Designing a minibinder for an ArsR family regulator

The surface covered by the binder is built mostly from helices, with small contributions from a loop and a strand, and it mixes nonpolar side chains with charged ones. It belongs to an ArsR family transcriptional regulator from Acidipropionibacterium acidipropionici.

Target sequence: MSDAKGTPSDDDLVFKALASPVRRQILDLLKESPRTTGEVCAKVQGLDRTTVLQHLRVLERAGIVNGDKVGRQRRLTLAPLPIKRIYDRWIGDYARAAVDLLESLGQ

The binder is a helical miniprotein of 63 residues.

Starting sequence: MSDEERREIERIIRSLDLEKRLGIRMDKAAERLGDELAGIAWIIIFMAEWNTRELKRILRENQ

Structure prediction before any mutation:
Amino acid sequence: MSDAKGTPSDDDLVFKALASPVRRQILDLLKESPRTTGEVCAKVQGLDRTTVLQHLRVLERAGIVNGDKVGRQRRLTLAPLPIKRIYDRWIGDYARAAVDLLESLGQ
Amino acid sequence: MSDEERREIERIIRSLDLEKRLGIRMDKAAERLGDELAGIAWIIIFMAEWNTRELKRILRENQ
């Protein structure tokens, strides 16, 4: 690995972003369709708007949510590439190995 | 698309379903182990679902 220490902050931001149930809930909403900030605030009950905006900033800094101005609204979309990078590098091989093991045991 | 390509894609979809089920089991375990494990479980479930959706779309568009 030519850059084993060069991008830990990028992956670290994604792991930290995903370590919150609220942020995972927001991402579950966005994986179904793009949504405005107002729509996200309405669907994440129990938190005020300022708190939801702070969660969105964490997700945007991690690069897994993009926000674009569309008229007077801000449209949020899920950006899957940082998630896919972690999956391909660290996680996918373990999941595939587990599947191969289950198949070899006749499950 | 050839029959061989179709069967390969369908096999991959089945493997992704097993990966999703692994993530669900990890998420249940994370109830007691904390949010960092739950984040990893979320990635497994998300990618299995995302890749499955893309492969199913390809199958439909090439029917």
């Amino acid at each position: 690995m030519s850059d084993a220490k060069g991008t830990p902050s990028d992956d670290d931001l994604v792991f930290k972003a995903l370590a919150s149930p609220v942020r995972r809930q927001i991402l579950d909403l966005l994986k179904e369709s793009p949504r405005t900030t107002g729509e996200v605030c309405a669907k994440v009950q129990g938190l005020d708007r300022t708190t939801v905006l702070q969660h969105l900033r964490v997700l945007e800094r991690a690069g897994i949510v993009n926000g674009d101005k569309v008229g007077r609204q801000r449209r949020l979309t899920l950006a899957p590439l940082p998630i896919k990078r972690i999956y391909d590098r660290w996680i996918g091989d373990y999941a595939r190995a587990a599947v191969d093991l289950l198949e070899s045991l006749g499950q | 698309m050839s029959d061989e390509e179709r069967r390969e894609i369908e096999r991959i979809i089945r493997s992704l379903d097993l990966e999703k089920r692994l993530g669900i089991r990890m998420d249940k375990a994370a109830e007691r182990l904390g949010d960092e494990l739950a984040g990893i479980a979320w990635i497994i479930i998300f990618m299995a679902e995302w890749n499955t959706r893309e492969l199913k779309r390809i199958l439909r568009e090439n029917q």

All structures and binding effects here are model predictions, and experiments might show something different. The starting design has no reliable predicted position on the target. Each trial mutates the working design, meaning the best so far, and is compared with it.

Trial 1 combines I12R and D27M in the binder's first helix with G39A and M47Y in its second, and computed binding goes up sharply. The binder now settles into place, with A39 against target L18 and Y47 against target Y87. M27 only grazes target R24, and R12 has no lasting partner. A small methyl group and an aromatic ring plausibly suit these nonpolar contacts, but no single mutation can be credited. All four enter the working design.

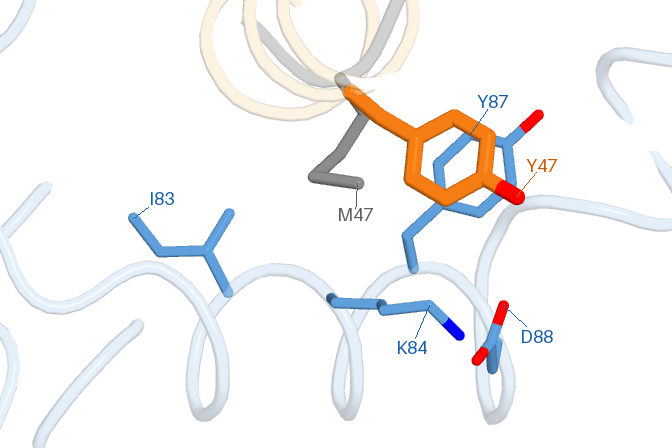
M47Y is shown near target I83, K84, Y87 and D88, with the old side chain in gray, the new in orange and target residues in blue. Here and below, any dashes link polar atoms that lie close in one sampled model; the discussion ignores those that don't recur across predictions.

Trial 2 makes S15A, E19M and D35W, and predicted binding is about unchanged. Binder position 15 stays at the edge of target V99. M19 rests on target Y87 and A95 but lacks the glutamate's hydrogen bond to Y87. W35 gives up a salt bridge with target R24 and lies against F15, K16 and A19. Added packing may offset the lost polar bonds. None of the three is kept.

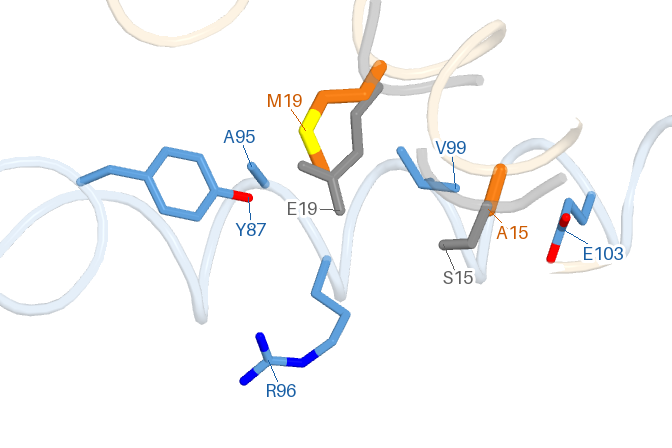
E19M and S15A are shown with target Y87, A95, R96, V99 and E103.

With L18I, E19Y and A38S, trial 3 is predicted to bind more weakly. Binder I18 still meets target V99 but no longer E103. Y19 spreads over target Y87, A95, R96 and V99 without the hydrogen bond, while S38, like the alanine, just brushes target R24. This trial alone cannot apportion the loss, and the set is discarded.

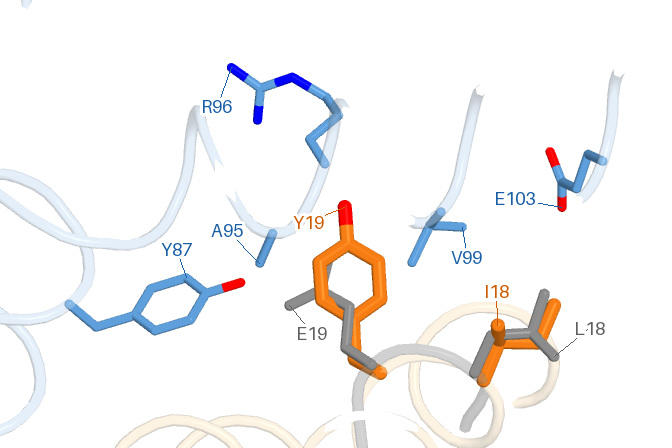
E19Y and L18I are shown with target Y87, A95, R96, V99 and E103.

Trial 4 is F46L, in the second helix, and the predicted effect is positive. Leucine keeps the phenylalanine's contacts with target K31, L78 and I83 but not P80, and binder W42 gains contact with K31. Perhaps the smaller side chain lets its neighbor settle against the lysine's hydrocarbon stem. L46 is carried forward.

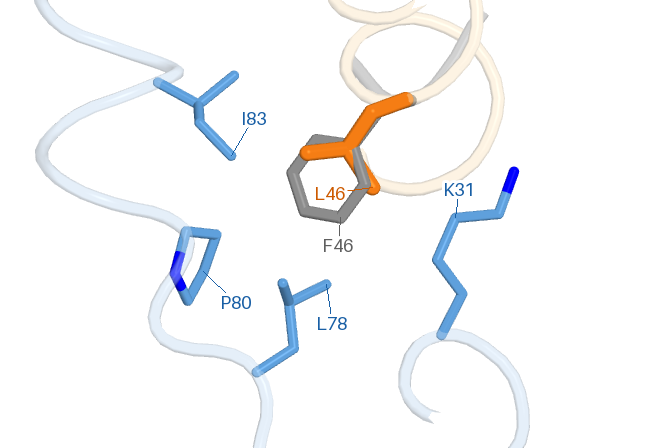
F46L is shown among target K31, L78, P80 and I83.

Trial 5, W50M, is expected to hurt. Both side chains lie on target P80, but binder W42 loses its contact with K31, while binder E19 gains one with A95. Aromatic rings often stack well on proline, so methionine may be the poorer partner in this setting. W50 stays.

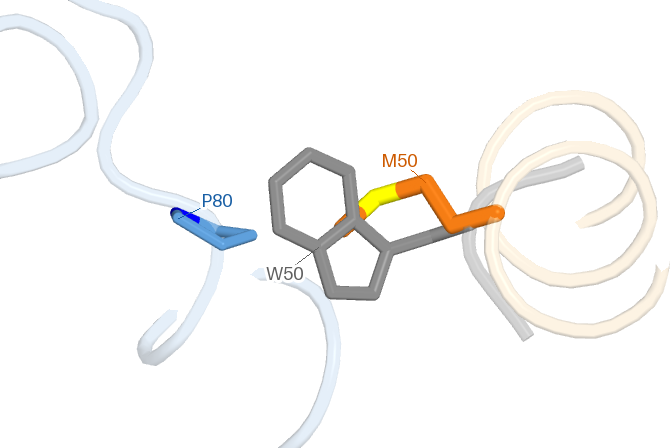
W50M is shown beside target P80.

In trial 6, A38V, computed binding goes down steeply. The binder's alanine only skims target R24, yet with valine the complex can no longer be modelled with confidence. Valine branches close to the backbone, so it may crowd a tight spot or destabilize the second helix. The mutation is dropped.

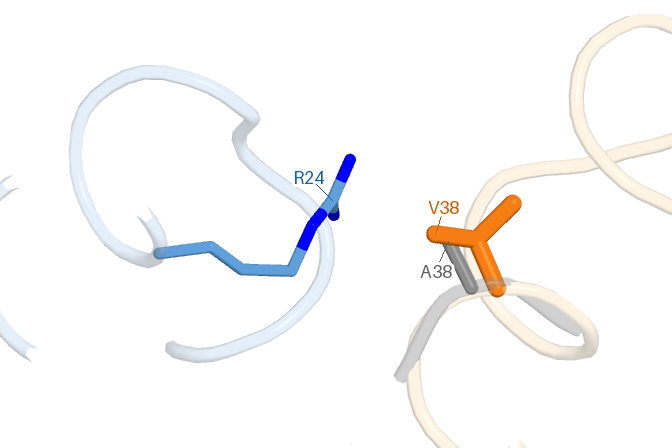
A38V is shown near target R24.

Trial 7 takes E19Y alone, and the predicted effect is negative. Tyrosine again covers target Y87, A95, R96 and V99 in place of the glutamate's hydrogen bond to Y87. Elsewhere, binder L22 and I40 gain contacts, while I43 leaves target F15 and L46 leaves target L78. Since methionine also lacks that bond and is tolerated in trial 2, the ring's bulk may contribute by shifting the binder. E19 is retained.

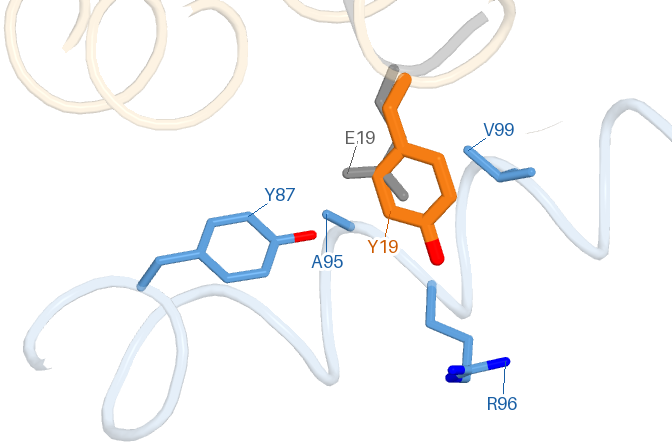
E19Y is shown with target Y87, A95, R96 and V99.

Trial 8, Y47W, is expected to hurt badly. Binder Y47 lies against target Y87, whereas the tryptophan variant has no dependable placement. The larger double ring probably does not fit there, so being aromatic is not enough. The working design keeps tyrosine.

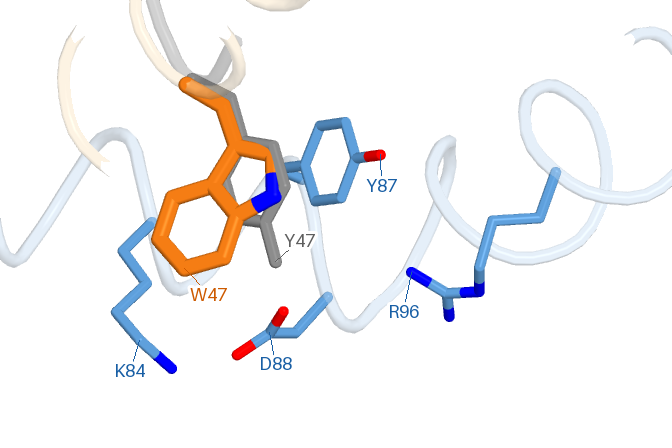
Y47W is shown with target K84, Y87, D88 and R96.

Trial 9 isolates L18I in the binder's first helix, and computed binding goes down. Leucine touches both target V99 and E103, and isoleucine only V99. The two are equal in size, so shape is the likely cause: leucine branches farther from the backbone and may reach across this patch better. Leucine remains.

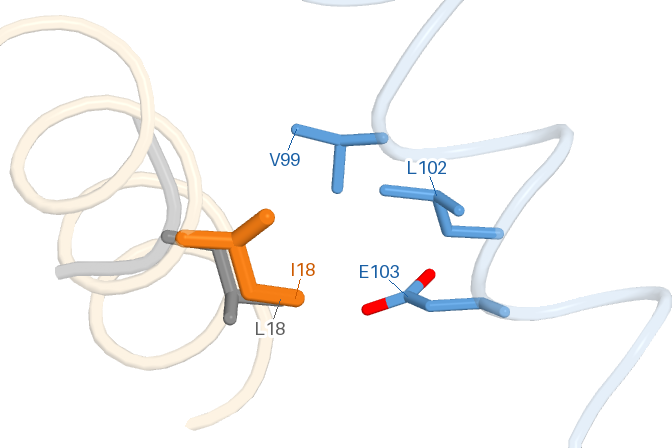
L18I is shown beside target V99, L102 and E103.

Trial 10 brings M27E, A39W and Y47S together, and the design is predicted to bind far more weakly. Binder E27 finds no stable partner, and S47 still touches target Y87, though without a ring. W39 extends from target L18 to F15 and R24, while binder D35, W42 and I43 each lose a contact. The tryptophan may wedge the surfaces apart, but the three effects cannot be separated. All are discarded.

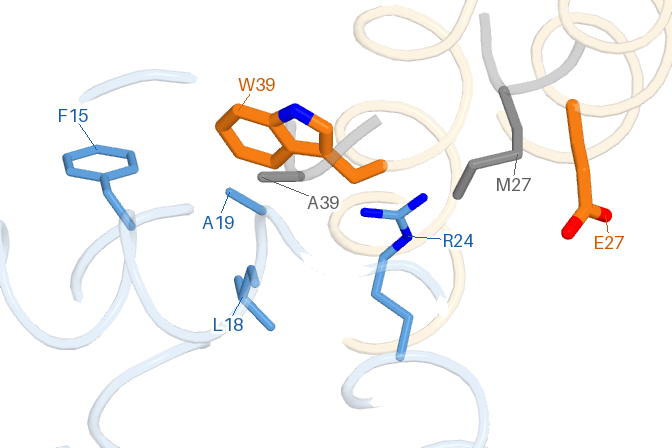
A39W and M27E are shown with target F15, L18, A19 and R24.

Trial 11, I43V, is expected to help. This second-helix residue sits in a nonpolar cluster, where isoleucine touches target F15, L18, I83, Y87 and I91. Valine gives up F15 and L18, keeps the others and adds I86. Binder I40 now reaches target I91, although W42 loses K31. Removing one carbon may let the helix seat more comfortably. V43 joins the working design.

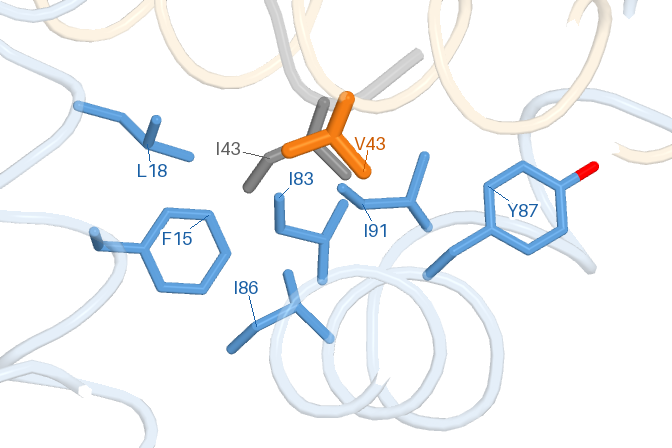
I43V is shown among target F15, L18, I83, I86, Y87 and I91.

Trial 12 is R32E, and the predicted effect is neutral. Neither side chain at this first-helix position holds a contact with the target, which probably explains why reversing the charge matters so little. The mutation is not adopted.

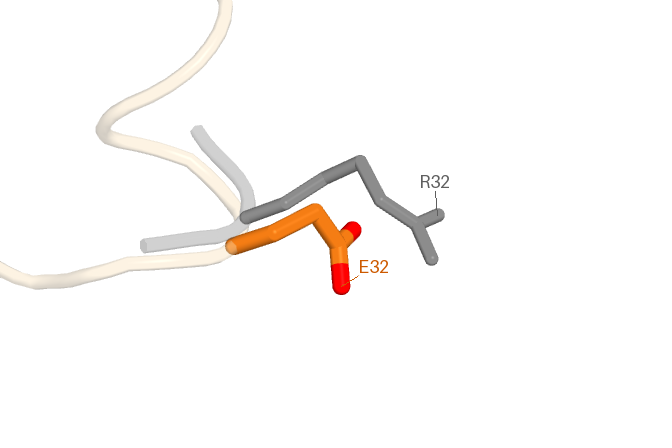
R32E is shown, with no target residue close enough to draw.

For S15D, in trial 13, the predicted effect is strongly negative. The binder's serine makes only a glancing contact with target V99, but with aspartate the model finds no convincing arrangement. Alanine is tolerated here in trial 2 and comes near target E103, so a negative charge may be repelled, or be costly to bury beside the valine. S15 stays.

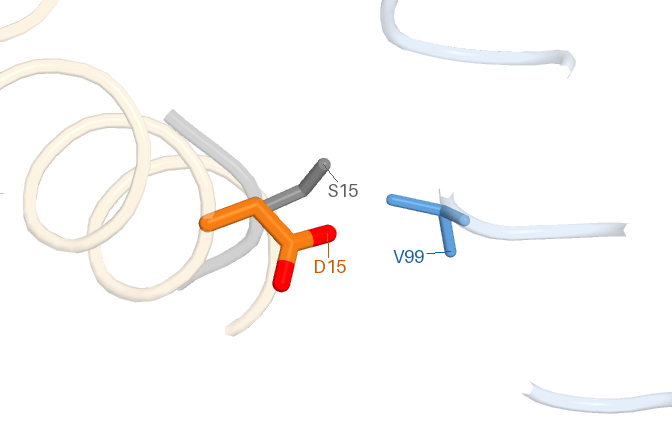
S15D is shown near target V99.

Trial 14 combines R32E, A38G and L46F, and the design is predicted to bind more tightly. Binder E32 still has no partner, and G38 stays at the margin of target R24. F46 regains target P80, while binder I44 picks up A95 and W50 picks up K84. R32E is neutral alone, and leucine outperforms phenylalanine in trial 4, so the gain may come from the room glycine leaves, or from phenylalanine fitting differently now that V43 is present. Neither idea is tested separately. All three are carried forward.

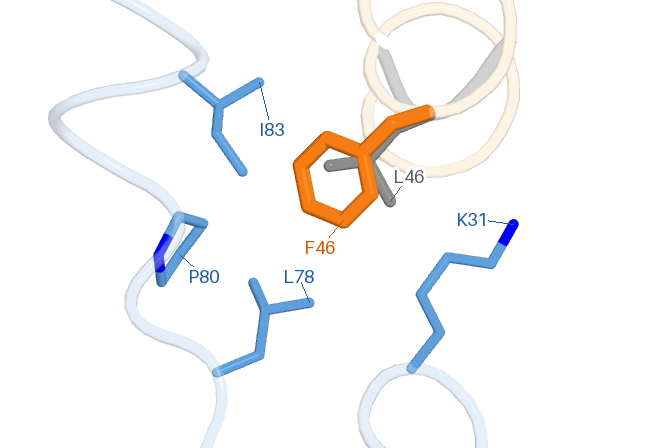
L46F is shown among target K31, L78, P80 and I83.

In trial 15, I44M, W50M and N51T are made in the second helix, and computed binding goes up. Binder M44 keeps target I91 but loses A95, M50 touches target P80 and K84 only lightly, and position 51 remains without a steady contact. These contacts do not explain the gain. W50M alone is unfavorable in trial 5, so either its companions outweigh it or its effect depends on the surrounding sequence. The working design takes all three.

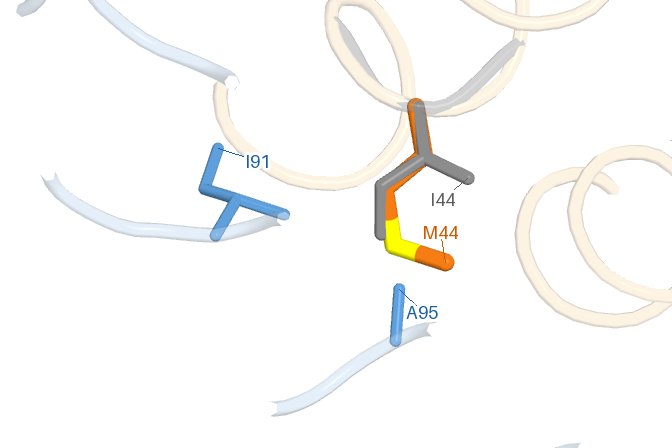
I44M is shown with target I91 and A95.

Trial 16, with R12Y, L22I and F46K, is expected to hurt. Binder R12 by now hydrogen bonds to target Y87, despite the nearby positive R96, and tyrosine loses that bond. I22 gains packing against target A98 and L102. K46 forms a salt bridge with target D28, but sits close to the like-charged K31 and abandons L78, P80 and I83. Binder M50 replaces V43 on target I83. The new salt bridge may not repay the lost nonpolar packing, though the other mutations could share the blame. None is kept.

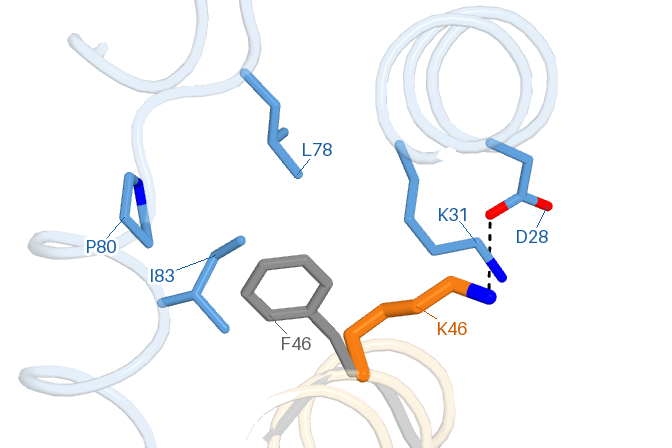
F46K is shown with target D28, K31, L78, P80 and I83.

Trial 17 is Y47H, and computed binding holds about steady. Binder Y47 lies against target K84 and Y87, and histidine keeps only Y87. A single ring on that tyrosine therefore seems sufficient. The working design is unchanged.

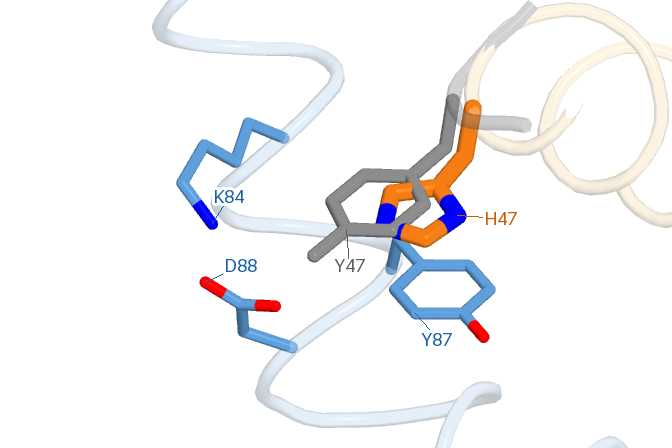
Y47H is shown with target K84, Y87 and D88.

The best design overall comes from trial 15. It carries I12R, D27M, R32E, A38G, G39A, I43V, I44M, M47Y, W50M and N51T, has a confidently modelled interface, and is predicted to bind far more tightly than the start.

Final sequence: MSDEERREIERRIRSLDLEKRLGIRMMKAAEELGDELGAIAWVMIFYAEMTTRELKRILRENQ

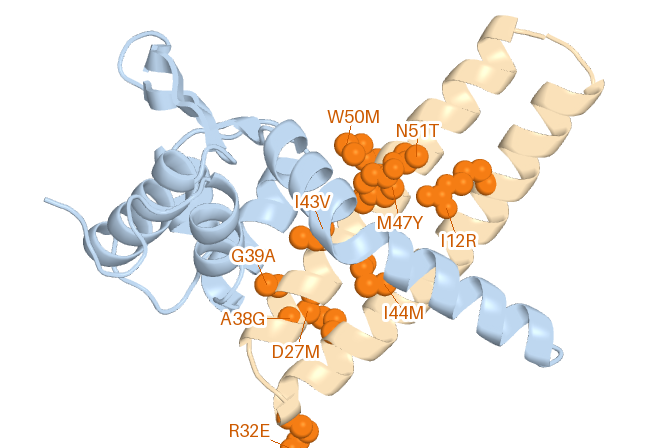
The final complex is shown with the target in pale blue, the binder in pale orange and side chains that differ from the start as orange spheres.

For this target, the predictions favor a closely fitted nonpolar face on the binder's second helix. Valine suits binder position 43, against target I83, I86, Y87 and I91, with binder I40 and M44 also covering I91. Position 46 takes leucine or phenylalanine over target L78 and I83, depending on context, and position 47 takes tyrosine or histidine against target Y87. Binder A39 and W42 cover target L18, and position 38 does best small, as alanine or glycine.

Around that face, the predictions favor leucine at binder position 18, on target V99 and E103, and a small uncharged residue at 15. Binder R12 and E19 hydrogen bond to target Y87. Binder D35, W42 and E49 make polar bonds with target R24, D28 and K31 respectively, though their individual worth is untested.

The predictions argue against aspartate at binder position 15, isoleucine at 18, tyrosine at 19, valine at 38 and tryptophan at 47. Tryptophan at 39 and lysine at 46 are also suspect, but appear only in combinations. Fit seems to matter more than bulk, even where a side chain makes only slight contact with the target.